# A minibinder on the strand and helix of RaiA

The binder covered a surface of the mycobacterial ribosome-associated translation inhibitor RaiA formed by a strand near the C-terminus and a neighbouring acidic helix. Every structure and outcome here was predicted, and none rests on a binding measurement.

Target sequence: MGIRSNAHFGVNEQVLDAVIDRIRDALKDFDTARYGVTDVHVERQDDDSFVIKFSMKSSDAEQADVDADAAVEAIKKILRGHFDWGDDVRERQRELTLA

Starting design, a 94-residue minibinder: MRLIFDRSKIPDNPRYRAIFQEAKRRVIRRYQEAKKAPEDTLTLSLYPDPDHPDPAEVRLLLRQEGQGRMRRWFFRYPEELEEFDQALLRNIAQ

Co-folded model of the target and the binder:
């Protein structure tokens, strides 16, 4: 069992299933190997939020957190390229589960 | 243990980001050093200190929930950073 990271994002619009599908499609461009993550998937949380979940390859929690920070920044850049959210897409919360 | 780093309630500026990152690093380090992994949830938050006249003053909040219990600790930054570390050591490392 490894380290998992859940990045909870908020936006200024309703997050419908079609929006989730578009996020999944956009994240096909995300270079998981470069950022040391696996098993990326997206779930709707509330009407205006979603969570991106991924596993960390590093078993060192400090390094995993650094890697997750970099991964989240890369993900934000990808999403800003596919959506008209600009700075409205923001990570509200980060959940970390350590084994 | 689940660690939650909640920054939804603070303004996004460089000073608050730096303080939060330092506190987060300390939480992660102590949890990684723990010999057991309780089912508790530990939440780290940062907010302005309501008792200080200087609006730049901030507090760190640790909230631990689990097994029918909830505990909260507030620490003034940076004056009570050692107390923050001791609370982590005492309550996470057990």
């Amino acid at each position: 069992m490894g380290i998992r990271s859940n990045a909870h994002f908020g936006v200024n619009e309703q997050v419908l299933d079609a929006v989730i599908d578009r996020i999944r499609d956009a994240l096909k461009d995300f270079d998981t190997a470069r950022y040391g993550v696996t098993d990326v998937h997206v779930e709707r949380q509330d009407d205006d939020s979603f969570v991106i979940k991924f596993s960390m390859k590093s078993s060192d929690a400090e390094q995993a957190d650094v890697d997750a920070d970099a991964a989240v920044e890369a993900i934000k850049k990808i999403l800003r390229g596919h959506f008209d959210w600009g700075d409205d897409v923001r990570e509200r919360q980060r959940e970390l589960t350590l084994a | 243990m689940r660690l939650i780093f909640d920054r939804s309630k603070i303004p996004d500026n460089p000073r608050y980001r730096a303080i939060f990152q330092e506190a987060k690093r300390r939480v992660i380090r102590r949890y990684q050093e723990a010999k057991k992994a309780p089912e508790d949830t530990l939440t780290l938050s940062l907010y302005p200190d309501p008792d200080h006249p200087d609006p730049a003053e901030v507090r760190l909040l640790l909230r631990q929930e689990g097994q029918g219990r909830m505990r909260r600790w507030f620490f003034r930054y940076p004056e009570e950073l050692e107390e923050f570390d001791q609370a982590l050591l005492r309550n996470i490392a057990q």

The binder's first strand and following loop paired with target residues R92 to L96, while its first helix lay against target D60 to D69. Each mutant was built on, and compared with, the best design so far, called the incumbent.

## The paired strands and adjoining loop

With I4E/Y31F, the modelled interface deteriorated sharply, and the binder could not be placed reliably. Binder I4 had rested on target Q93, and binder Y31 on target L98. A glutamate at position 4 may have been repelled by nearby target E95, but the two mutations could not be judged separately.

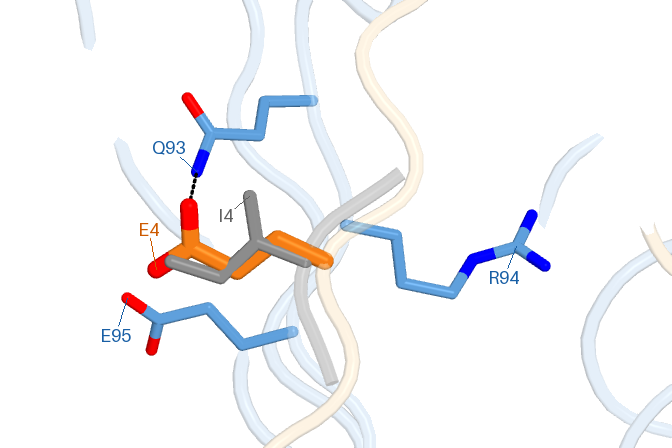
I4E near target Q93, R94 and E95, with the old side chain gray, the new one orange and the target's residues blue. Throughout, dashed lines are the polar contacts of just the one model drawn; some don't hold up in repeat predictions, and the text doesn't count them.

R7F was predicted to improve binding and became the incumbent. The loop arginine had formed a salt bridge with target E91. Phenylalanine kept the backbone hydrogen bond to target R92 and lay along E91 through R94, although binder Q21 lost its hydrogen bond to target D69. Covering the nonpolar stems of these polar residues was apparently worth more than an exposed ion pair.

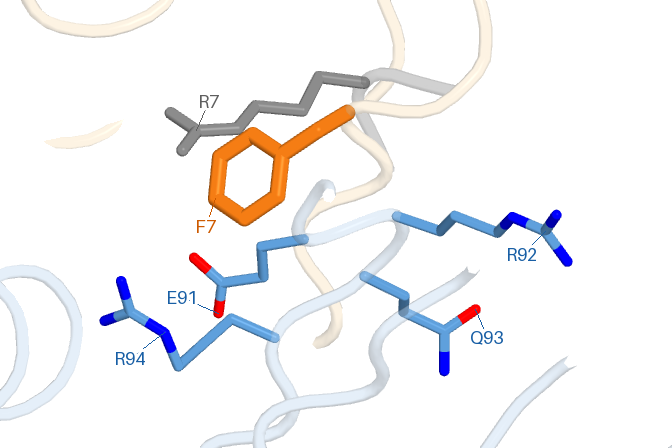
R7F with target E91, R92, Q93 and R94.

F7N made the modelled interface deteriorate. Asparagine retained the backbone bond to target R92, and it and binder I10 gained hydrogen bonds with target R90, but the ring's broad packing was gone. The added polar contacts seemed a poor substitute.

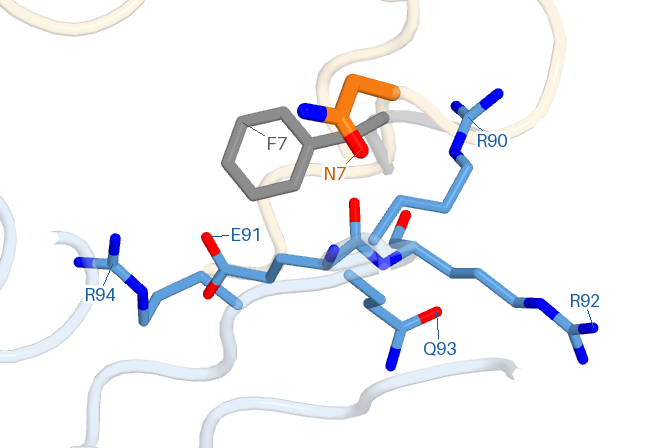
F7N beside target R90 through R94.

## The binder's helix and the ends of the paired strands

I28H was predicted to impair binding severely. In the binder's first helix, isoleucine had fitted among target A61, E62, D65 and L96. Histidine hydrogen-bonded to D65 but no longer reached L96, and binder Q32 lost its hold on A61. A polar ring probably suited this partly buried site less well than a branched hydrocarbon.

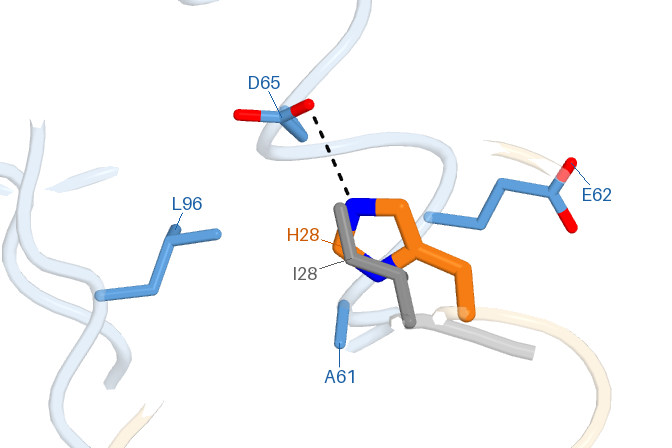
I28H among target A61, E62, D65 and L96.

The modelled interface improved with S8E/Y31W, which became the incumbent. Binder S8 had offered only a backbone bond to target R92, and glutamate added packing and a salt bridge with that arginine. Where tyrosine had touched only target L98, the larger tryptophan also reached I3, A61, L96 and T97. Charge pairing and wider nonpolar coverage were both plausible contributors, and neither was tested alone.

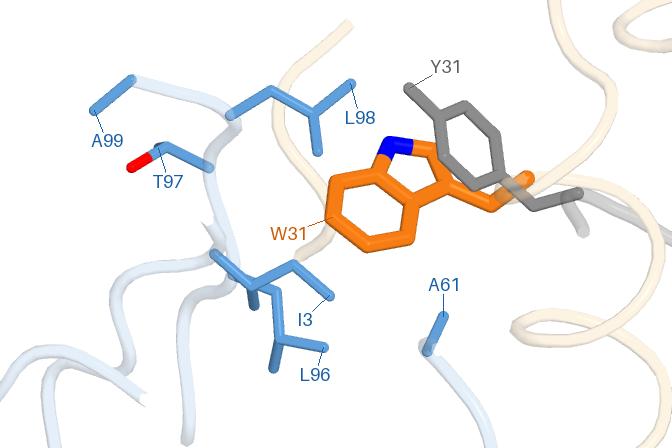
Y31W with target I3, A61 and L96 through A99.

L3E brought a large deterioration in the modelled interface. Binder L3 had paired its backbone with target L96, whereas the glutamate made no lasting contact and the binder sat differently. Since glutamate can make the same backbone bonds, its charge may have disturbed a nonpolar setting that held the strand in place.

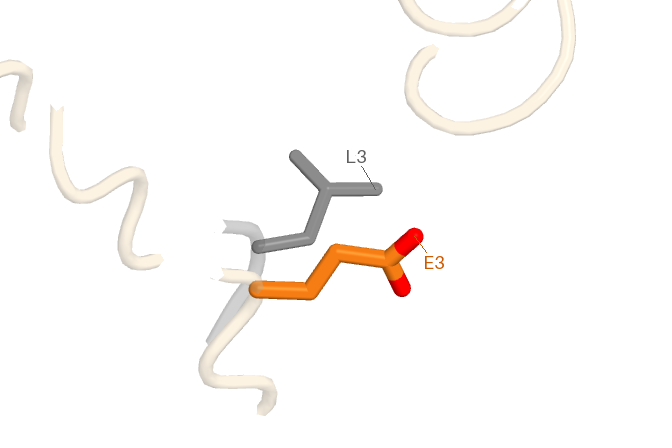
L3E, with the old binder laid onto the new pose and no target residue near enough to draw.

## The middle of the strand and the start of the helix

F5L left predicted binding essentially unchanged. Leucine preserved the binder strand's backbone bond to target R94 while giving up the ring's packing on R94 and L96. The backbone pairing seemed to matter more than the aromatic ring.

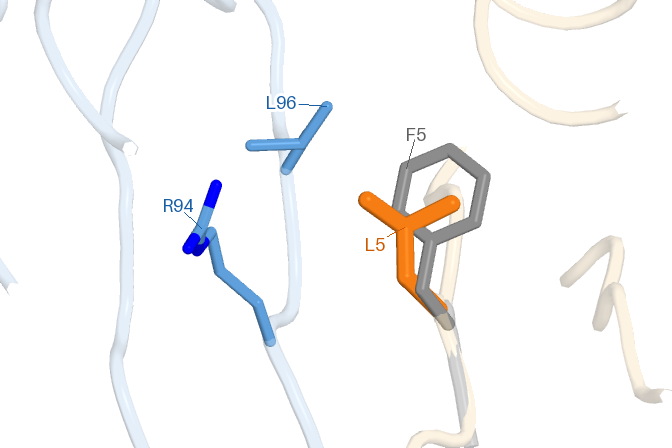
F5L with target R94 and L96.

R17Q also made no appreciable difference to the modelled interface. Neither side chain at this position of the binder's helix consistently touched the target, so the lost charge presumably had little role there.

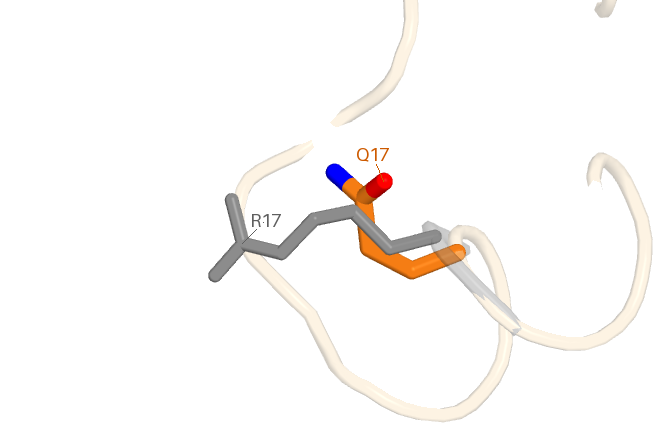
R17Q, with no target residue close enough to be shown.

## The binder's strand, loop and helix together

L3T/F5H/F7L/R29G was predicted to impair binding greatly, and no dependable binding arrangement emerged. Binder L3, F5 and F7 had lined the target strand, while binder R29 had formed a salt bridge with target E62. The strand became more polar and the helix received a flexible glycine; either could have done harm, but no single cause was established.

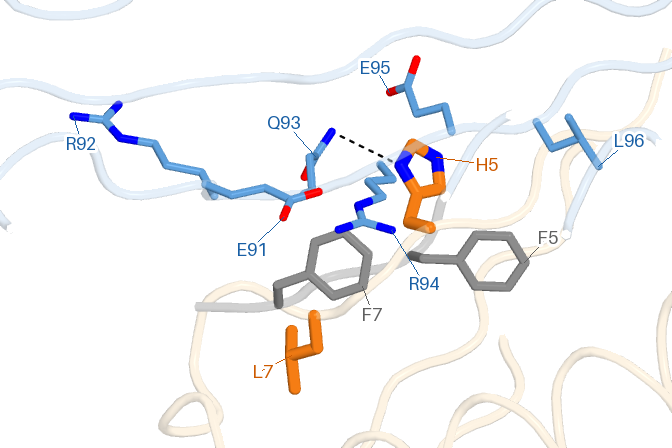
F7L and F5H along target E91 through L96.

Predicted binding held level with Q21K/L46M. Binder Q21 had only grazed target D69, and lysine formed no stable contact despite its complementary charge. Position 46, in the binder's second strand, stayed off the target with either side chain.

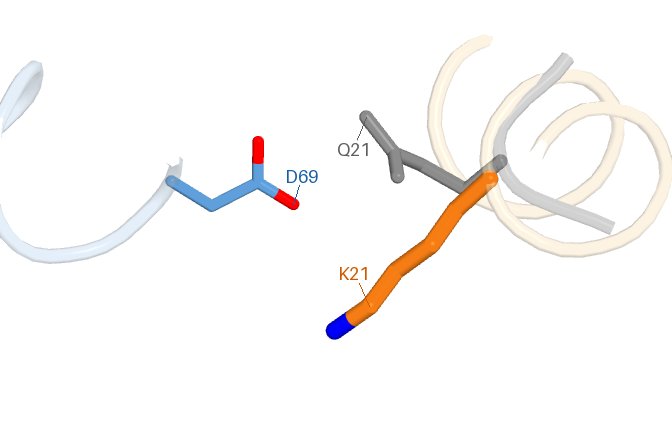
Q21K near target D69.

F7Y/R30A neither improved nor impaired predicted binding. Tyrosine reproduced the phenylalanine's packing on target E91 through R94 and its backbone bond, suggesting room for a hydroxyl but little use for it. Binder position 30 had no persistent target contact before or after.

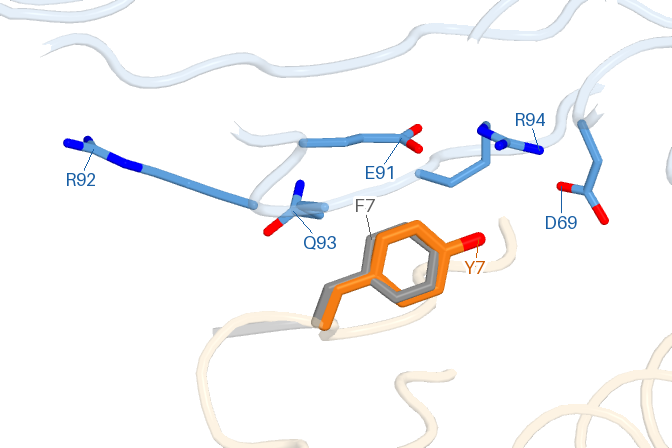
F7Y with target D69 and E91 through R94.

The modelled interface deteriorated drastically with I4E/F7D/E8W/W31Y, leaving the binder's placement uncertain. These mutations removed the side chains that had packed on the target strand from E91 to L98 and paired with the charge of R92. New carboxylates near target E91 and E95 may have added repulsion. This mutant shared I4E with the first, which cast suspicion on that mutation without isolating it.

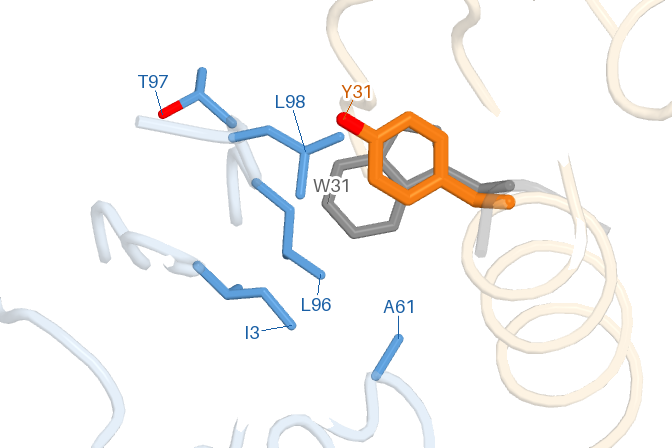
W31Y, laid onto the earlier design's pose, with target I3, A61, L96, T97 and L98.

F7L alone was about neutral for predicted binding. Leucine lost the contact with target R94 but still covered E91, R92 and Q93 and kept the backbone bond. Position 7 therefore seemed to need nonpolar bulk, with or without a ring, and F7L by itself did not account for the result of L3T/F5H/F7L/R29G.

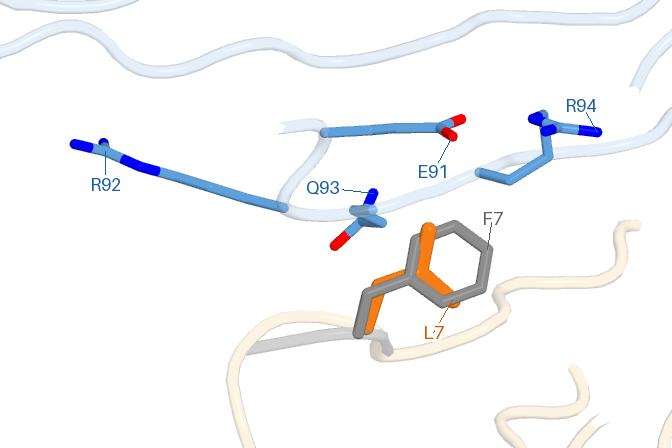
F7L beside target E91 through R94.

## Around the target's acidic helix and L96

With Q21Y, the modelled interface stayed much as it was. Like the binder's glutamine, tyrosine only brushed target D69, consistent with a position too peripheral for extra bulk to help.

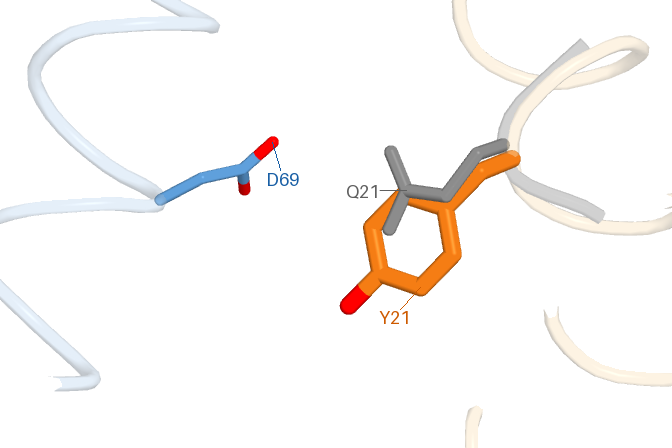
Q21Y near target D69.

F5Y/R29L produced no clear change in predicted binding. Tyrosine kept the phenylalanine's contacts and added packing and a hydrogen bond with target D65. Leucine at binder position 29 gave up the salt bridge and scarcely reached target E62. A gain and a loss may have cancelled, or both may have been minor.

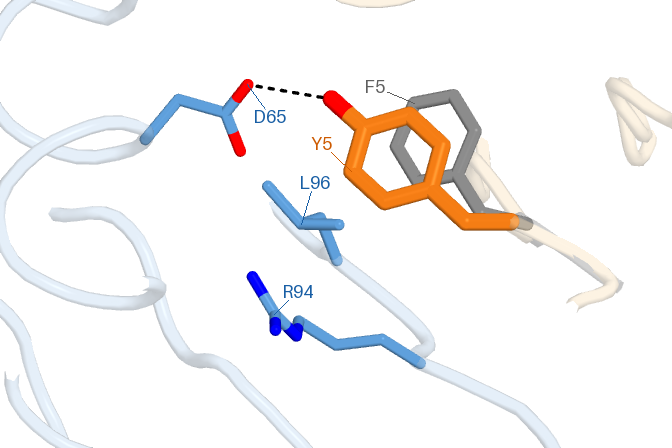
F5Y with target D65, R94 and L96.

F5L/V58A/E79D/A87F was predicted to improve binding and became the incumbent. Binder L5 kept the backbone bond to target R94 and the packing on L96, but lost the packing on R94. Positions 58, 79 and 87, in the binder's third strand, a loop and its second helix, stayed off the target. F5L alone had been neutral, and the contacts did not explain this gain; an effect through the binder's own fold was possible.

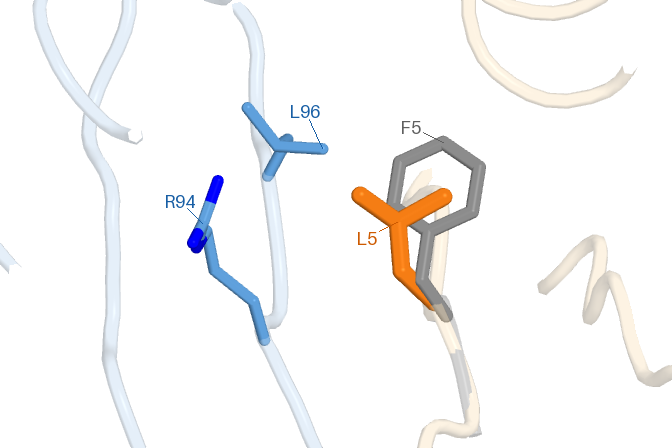
F5L with target R94 and L96.

## What the RaiA surface favored

That last mutant was the best overall, with a confidently modelled interface and predicted binding far better than at the start. It carried F5L/R7F/S8E/Y31W/V58A/E79D/A87F.

Final design: MRLILDFEKIPDNPRYRAIFQEAKRRVIRRWQEAKKAPEDTLTLSLYPDPDHPDPAEARLLLRQEGQGRMRRWFFRYPDELEEFDQFLLRNIAQ

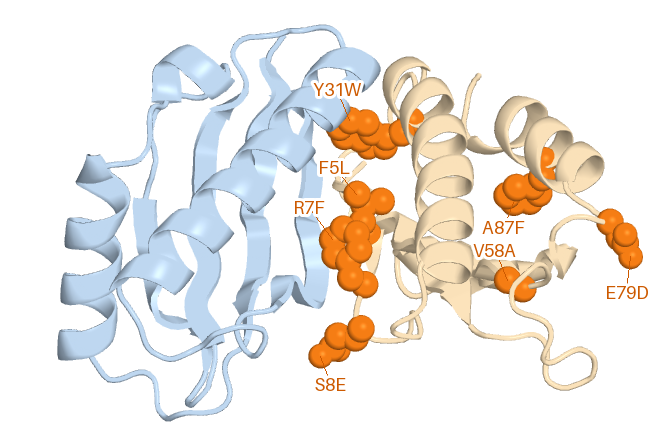
The final complex, with the target pale blue, the binder pale orange and side chains that differ from the start as orange spheres.

The predictions favored a binder that paired its backbone with target R92, R94 and L96 and laid nonpolar side chains along that strand. Binder L3 and I4 were best retained, and positions 5 and 7 accepted leucine, phenylalanine or tyrosine. In the binder's helix, the models favored isoleucine at 28, against target A61, E62 and D65. Tryptophan at 31, spanning target A61 to L98, and glutamate at 8, facing target R92, were favored as a pair.

Binder R2, K24 and R29 supplied positive charges opposite target E95, D65/D69 and E62, and binder Q32 bonded to the backbone of A61, though none was tested alone. Positions 17, 21, 30 and 46 appeared tolerant. The predictions argued against glutamate at 3, and less certainly at 4, and against trading nonpolar packing at 7 or 28 for a new hydrogen bond.